Minibinder design against a Eubacteriales XRE-family transcriptional regulator

The target is a transcriptional regulator from Eubacteriales that contains an XRE-family helix-turn-helix domain.

Target sequence: MLGEQIKTLRLIRNLSQIELAKYLGVSKQSVSNWENNNIQPSVDLLVKIACYFGCSTDFLLELDNTRHVIEVTNLTAQQISHIQQLVKDFESLNQQLNTQDKVL

Starting binder sequence: SLLRRYYREARRFFSKSQIRQAGLAMDHIRENNPGMTALEAMMKFYRFARLFYSEEATLAIARFVLERAERRDAGLDDDDDDLDD

All structures and effects described here are computational predictions, and none has been confirmed by experiment.

The first step makes Leu24→Glu + Phe52→Gln in the binder, and predicted binding is reduced. Position 24, on helix 2, only grazes target Leu11 either way. Phe52, on helix 3, lies against target Leu9, Ile12, Arg13 and Phe53, whereas Gln hydrogen-bonds to Arg13 and the Phe53 backbone but leaves Leu9 and Ile12. Lost hydrophobic contact is a plausible cause, though the mutations are not separated. The starting design stays the parent sequence, which is replaced only when a step improves on it.

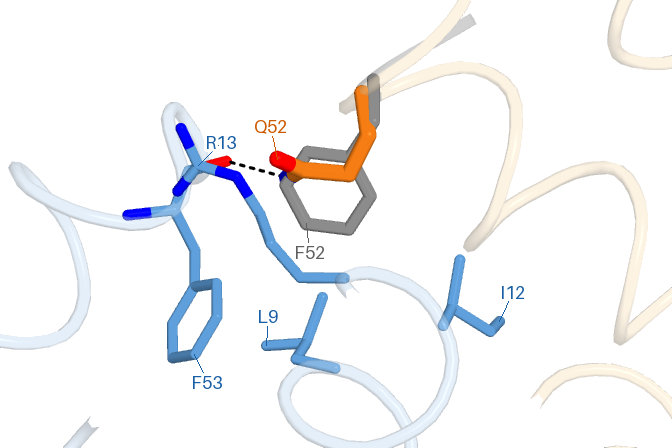
Phe52→Gln beside target Leu9, Ile12, Arg13 and Phe53, with the old side chain gray, the new one orange and target residues blue. Throughout, dashed lines are the polar contacts of just the one model drawn; some don't hold up in repeat predictions, and the text doesn't count them.

Ala25→Gly also reduces predicted binding. The alanine methyl on helix 2 rests against target Leu11 and Ile12, which glycine hardly reaches. Glycine also tends to destabilize helices, which may add to the cost.

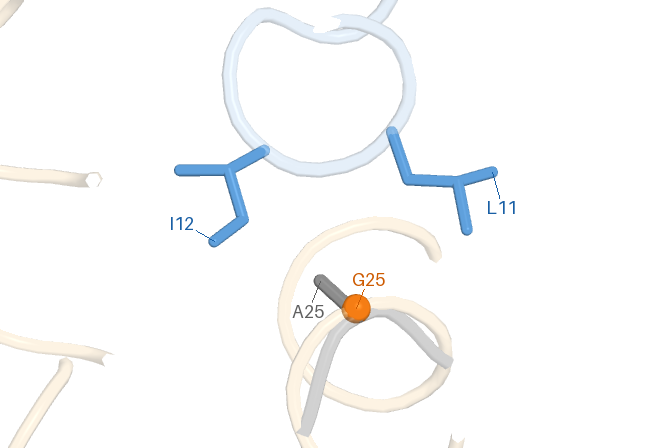
Ala25→Gly near target Leu11 and Ile12, with the old binder overlaid on the new pose.

With Ser17→Glu + Asn32→Val + Phe45→Leu, predicted binding is reduced. On helix 2, Glu17 loses the serine's hydrogen bond to target Asn14, while Val32 keeps the contact with target Glu4. On helix 3, Leu45 only brushes target Ile12, which the phenylalanine ring covered. Either loss could be responsible.

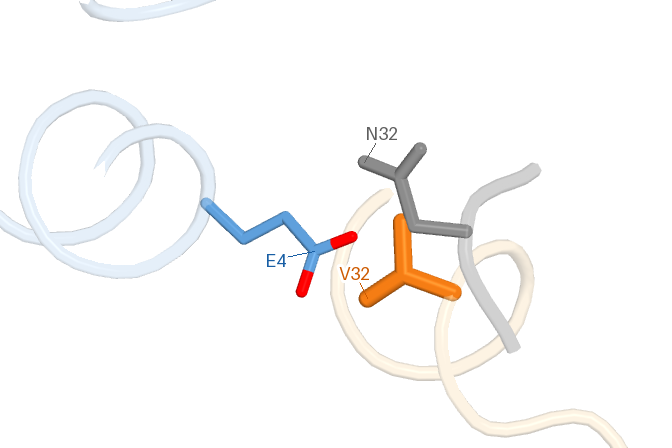
Asn32→Val beside target Glu4.

Phe45→Gln alone greatly reduces predicted binding, and the binder can no longer be placed with confidence. A polar amide is probably a poor substitute for the ring against target Ile12.

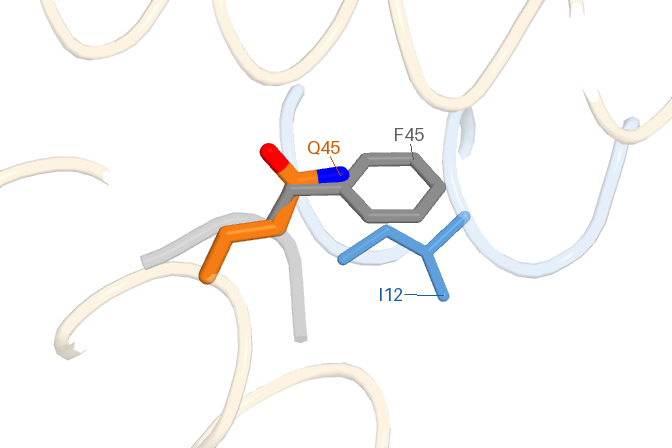
Phe45→Gln beside target Ile12.

The next step, Gln21→Met + His28→Tyr + Phe52→Tyr, reduces predicted binding sharply. In the parent sequence, Gln21 on helix 2 meets target Leu11 and Asn14. Further along that helix, His28 lies against target Glu4, Lys7 and Thr8 and hydrogen-bonds to the Glu4 backbone. The larger Tyr28 or the hydroxyl of Tyr52 might not fit, but the variant has no reliable structure to check.

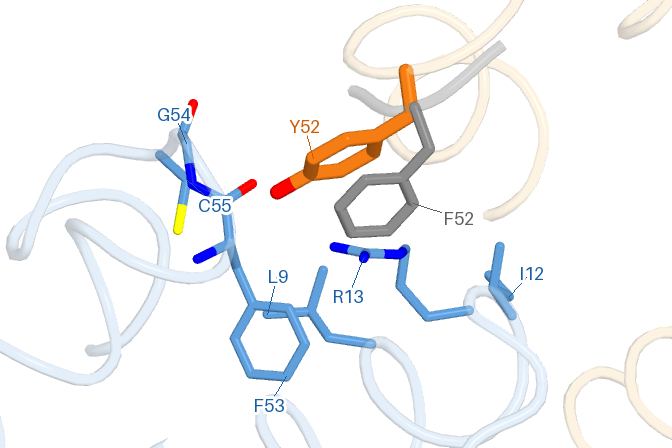
Phe52→Tyr overlaid on the parent pose, near target Leu9, Ile12, Arg13 and Phe53.

For Ser17→Thr + Leu51→Phe, predicted binding is reduced. Thr17 does not keep the hydrogen bond to target Asn14. Phe51, on helix 3, retains the leucine's contacts with target Cys55 and Phe59 and adds Gly54, while binder His28 stops resting against target Glu4. The extra aromatic surface apparently does not offset these losses.

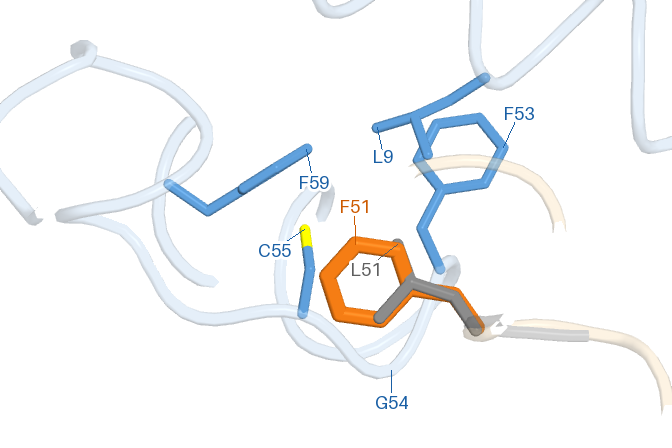
Leu51→Phe near target Gly54, Cys55 and Phe59.

Leu24→Phe + Phe48→Leu + Ala49→Tyr leaves predicted binding much reduced, with no dependable model of the complex. Phe48 on helix 3 normally sits among target Gln5, Thr8, Leu9, Ile12 and Phe59, while binder Leu24 and Ala49 just graze target Leu11 and Ile12, respectively. Removing that central ring or crowding Ile12 with tyrosine could each disrupt the fit.

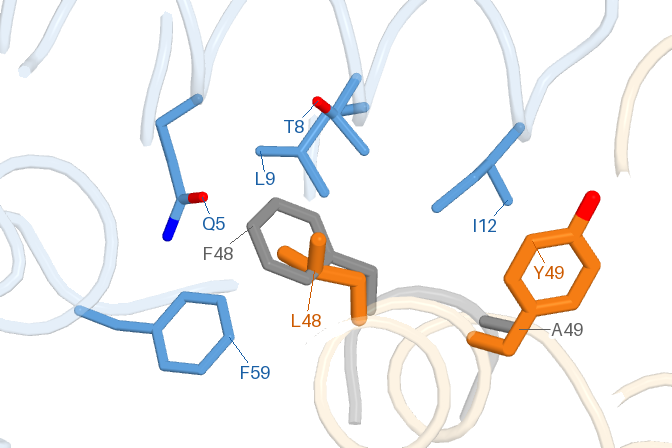
Phe48→Leu + Ala49→Tyr near target Gln5, Thr8, Leu9, Ile12 and Phe59.

Phe48→Trp reduces predicted binding. The indole keeps target Gln5, Thr8, Leu9 and Phe59 and exchanges Ile12 for Glu62. Binder Ala25 also loses touch with Ile12, suggesting that the bulkier ring disturbs the packing around it.

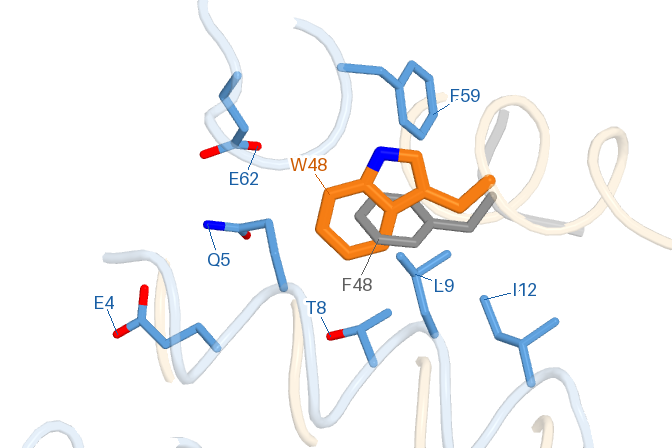
Phe48→Trp among target Gln5, Thr8, Leu9, Ile12, Phe59 and Glu62.

After Phe52→Met, predicted binding is reduced. Methionine still reaches target Leu9, Ile12 and Arg13, but not Phe53. This suggests that hydrophobicity alone is not enough and that the contact between the aromatic rings matters.

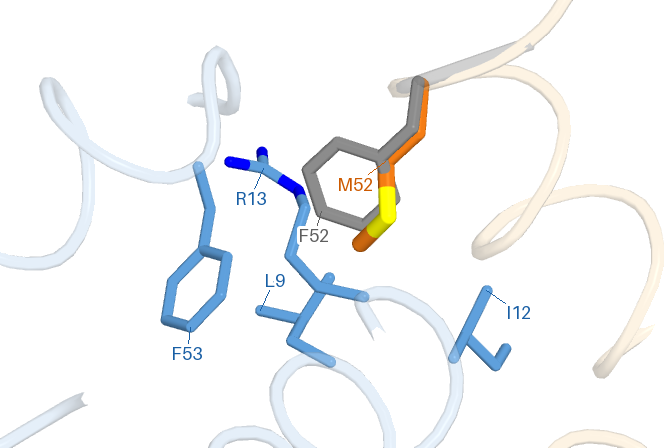
Phe52→Met near target Leu9, Ile12, Arg13 and Phe53, with the old binder overlaid on the new pose.

Arg47→Trp, on helix 3, brings reduced predicted binding. Arginine lies along target Phe59, forms a salt bridge with Asp64 and hydrogen-bonds to Asn65, whereas tryptophan makes no lasting contact. The salt bridge from binder Lys44 to target Glu62 disappears too. This acidic loop appears to favor positively charged partners.

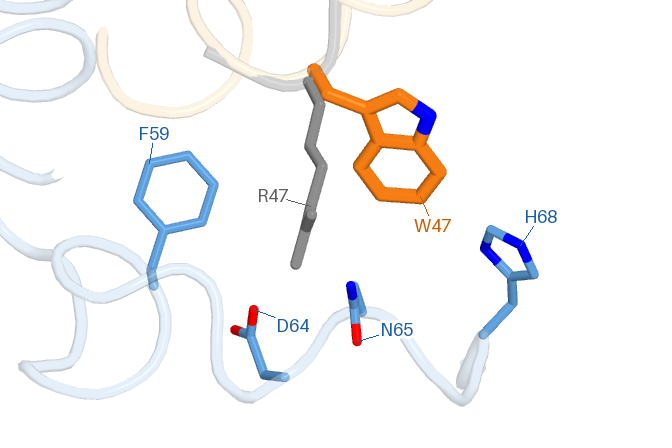
Arg47→Trp near target Phe59, Asp64 and Asn65.

Asn32→Gln lengthens the amide side chain by a methylene, and predicted binding is reduced. Both residues lie against target Glu4, so the contacts do not explain the difference.

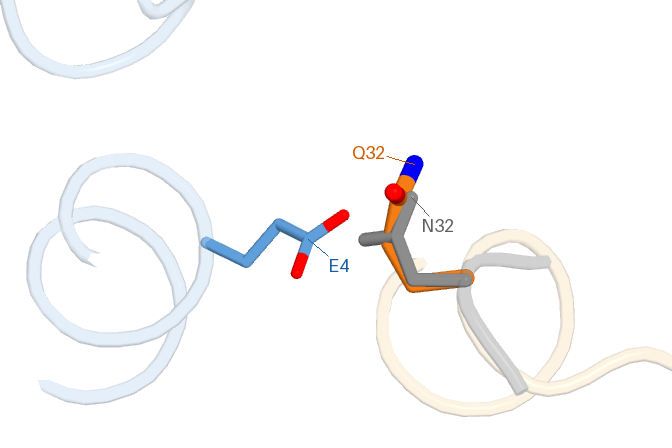
Asn32→Gln beside target Glu4.

Under Ser17→Leu + His28→Gln + Phe52→Glu, predicted binding is strongly reduced and the binder's placement becomes uncertain. Leu17 has no hydroxyl to offer target Asn14, Gln28 removes the ring beside target Lys7 and Thr8, and Glu52 would put a charge against target Leu9 and Ile12. Their separate costs are unknown.

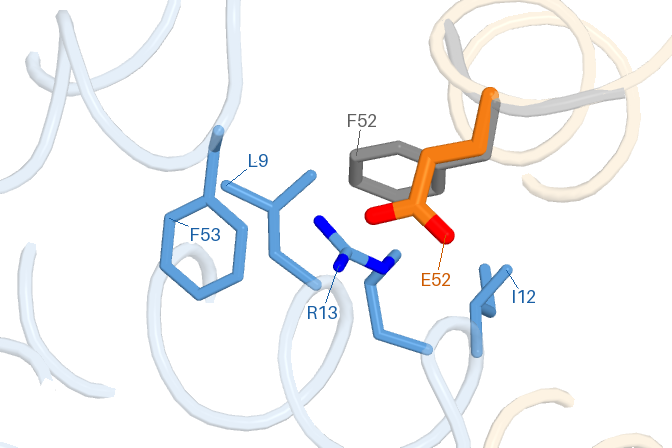
Phe52→Glu overlaid on the parent pose, near target Leu9, Ile12, Arg13 and Phe53.

Ala25→Glu + Phe52→Leu reduces predicted binding by a wide margin, leaving no trustworthy complex. Glutamate would bring bulk and charge to the methyl's place against target Leu11 and Ile12. Leu52, like methionine, may fail to reach target Phe53.

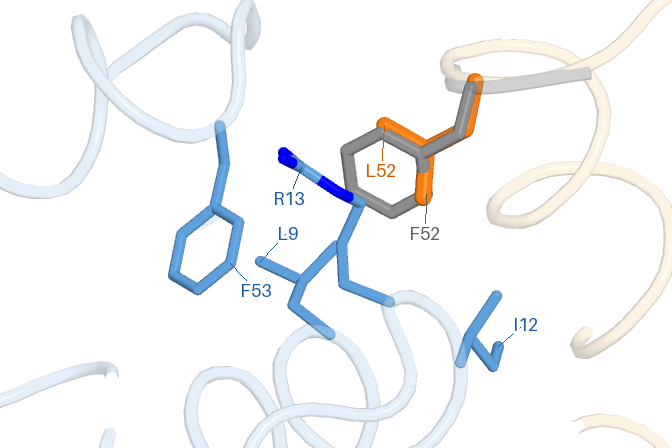
Phe52→Leu overlaid on the parent pose, near target Leu9, Ile12, Arg13 and Phe53.

With Gln21→Phe + Lys44→Tyr + Phe52→Glu, predicted binding is greatly reduced, and no convincing arrangement emerges. Phe21 replaces an amide beside target Asn14, Tyr44 cannot form the salt bridge to target Glu62, and Glu52 again faces a largely hydrophobic patch. Any of these could contribute.

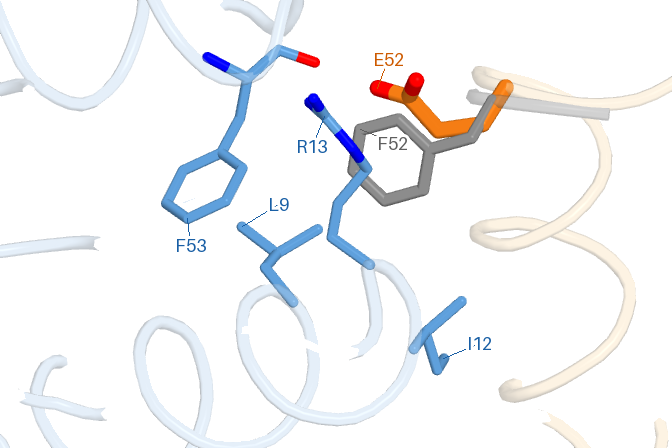
Phe52→Glu on the parent pose, with target Leu9, Ile12, Arg13 and Phe53.

Ala25→Leu reduces predicted binding severely, and the modelled complex is unreliable. Leucine suits target Leu11 and Ile12 chemically, so size is the likely problem. Taken with glycine and glutamate, this suggests a gap that holds about a methyl group.

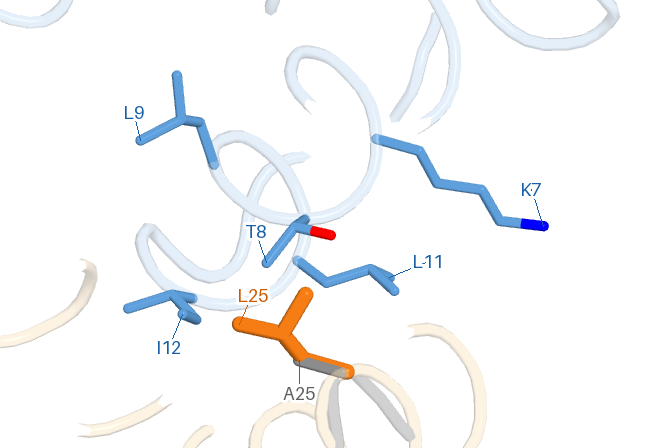
Ala25→Leu overlaid on the parent pose, near target Thr8, Leu11 and Ile12.

Gln21→Asn improves predicted binding. The shorter side chain keeps its contact with target Leu11 and now hydrogen-bonds to Asn14, which glutamine merely rested against. Its amide probably sits at a better distance for that bond. Asn21 enters the parent sequence.

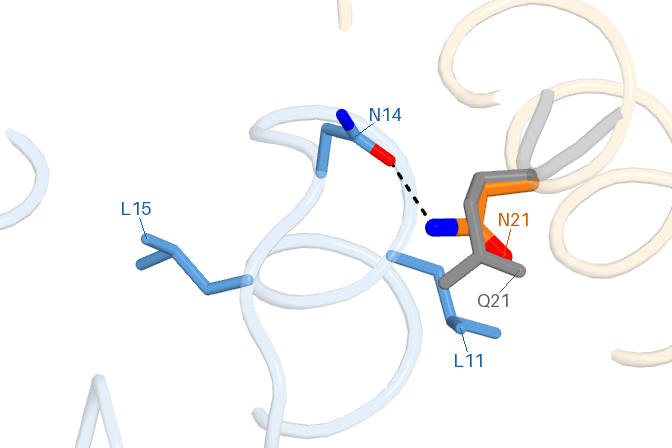
Gln21→Asn beside target Leu11 and Asn14.

On that background, Met36→Leu + Phe48→His gives improved predicted binding. Position 36 is in a binder loop and makes no persistent target contact before or after. His48 gives up target Ile12 but keeps Gln5, Thr8, Leu9 and Phe59, and gains a hydrogen bond to Gln5. A compact ring with polar nitrogens plausibly suits this partly polar site, although Leu36 may help indirectly. Both mutations are carried forward.

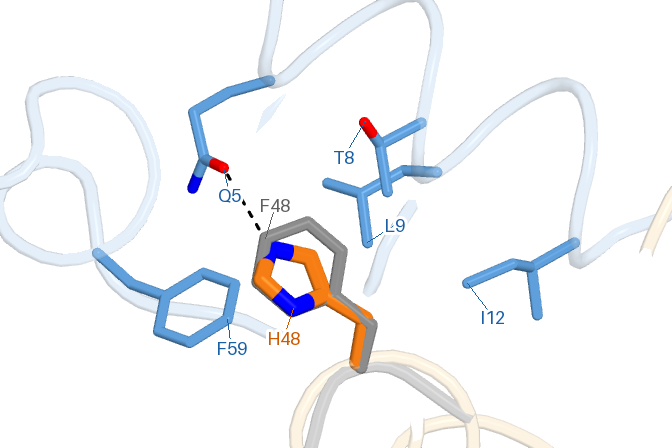
Phe48→His among target Gln5, Thr8, Leu9, Ile12 and Phe59, with the old binder overlaid on the new pose.

Tyr53→Trp, in the loop after helix 3, reduces predicted binding. Both rings touch target Ile12, but only tyrosine hydrogen-bonds to its backbone, so the loss of that bond is the likely cause. Tyr53 stays.

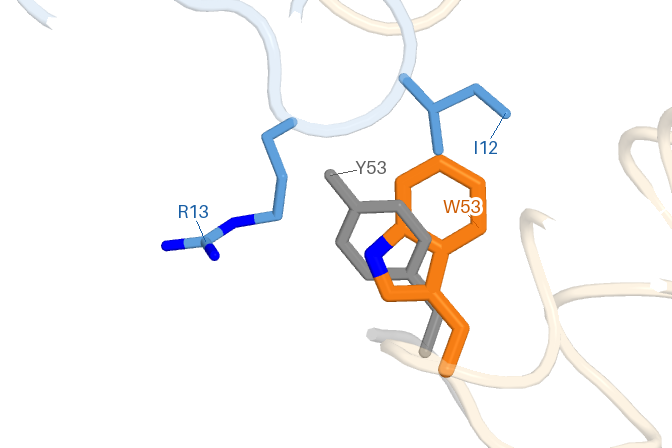
Tyr53→Trp near target Ile12 and Arg13.

With Leu24→Arg + His28→Val + Phe64→Leu, predicted binding is improved. Arg24 settles against target Leu11, probably through its long aliphatic stem. Val28 keeps target Glu4 and Lys7 but loses Thr8 and the backbone hydrogen bond, while binder Ala25 gains contact with Thr8. Position 64, on binder helix 4, has no stable target contact in either form. Helix 2 may be seating more snugly, but no single mutation can be credited, and all three are kept.

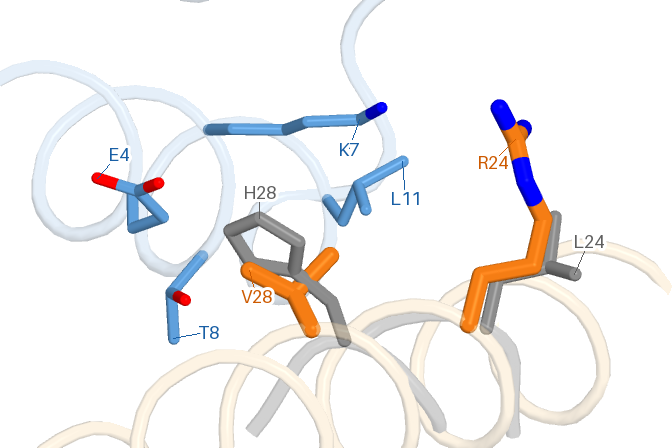
His28→Val + Leu24→Arg near target Glu4, Lys7, Thr8 and Leu11.

The best design overall carries Gln21→Asn + Leu24→Arg + His28→Val + Met36→Leu + Phe48→His + Phe64→Leu. Its predicted binding is greatly improved over the start, and its interface is modelled with confidence.

Final binder sequence: SLLRRYYREARRFFSKSQIRNAGRAMDVIRENNPGLTALEAMMKFYRHARLFYSEEATLAIARLVLERAERRDAGLDDDDDDLDD

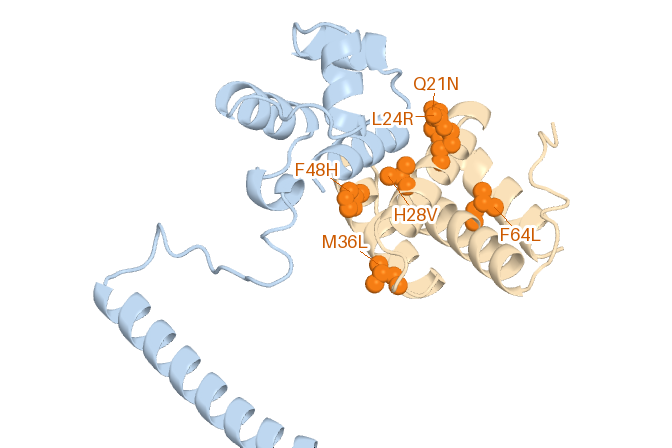
The final complex, with the target pale blue, the binder pale orange and side chains that differ from the start as orange spheres.

The predictions favor a binder whose helices 2 and 3 closely cover target Thr8, Leu9, Leu11, Ile12, Phe53 and Phe59. They prefer phenylalanine at binder positions 45 and 52 and the small methyl of alanine at 25. Position 48 does best with a compact ring, and histidine there adds a hydrogen bond to target Gln5. Arg24 and Val28 are favored along helix 2, though only as part of a combined change.

Around that core, the predictions favor Ser17 and Asn21 bonding to target Asn14, Tyr53 bonding to the target Ile12 backbone, and Lys44 and Arg47 pairing with target Glu62 and Asp64. They argue against enlarging or removing the side chain at binder position 25, putting polar residues at 45 or 52, and placing tryptophan at 47, 48 or 53.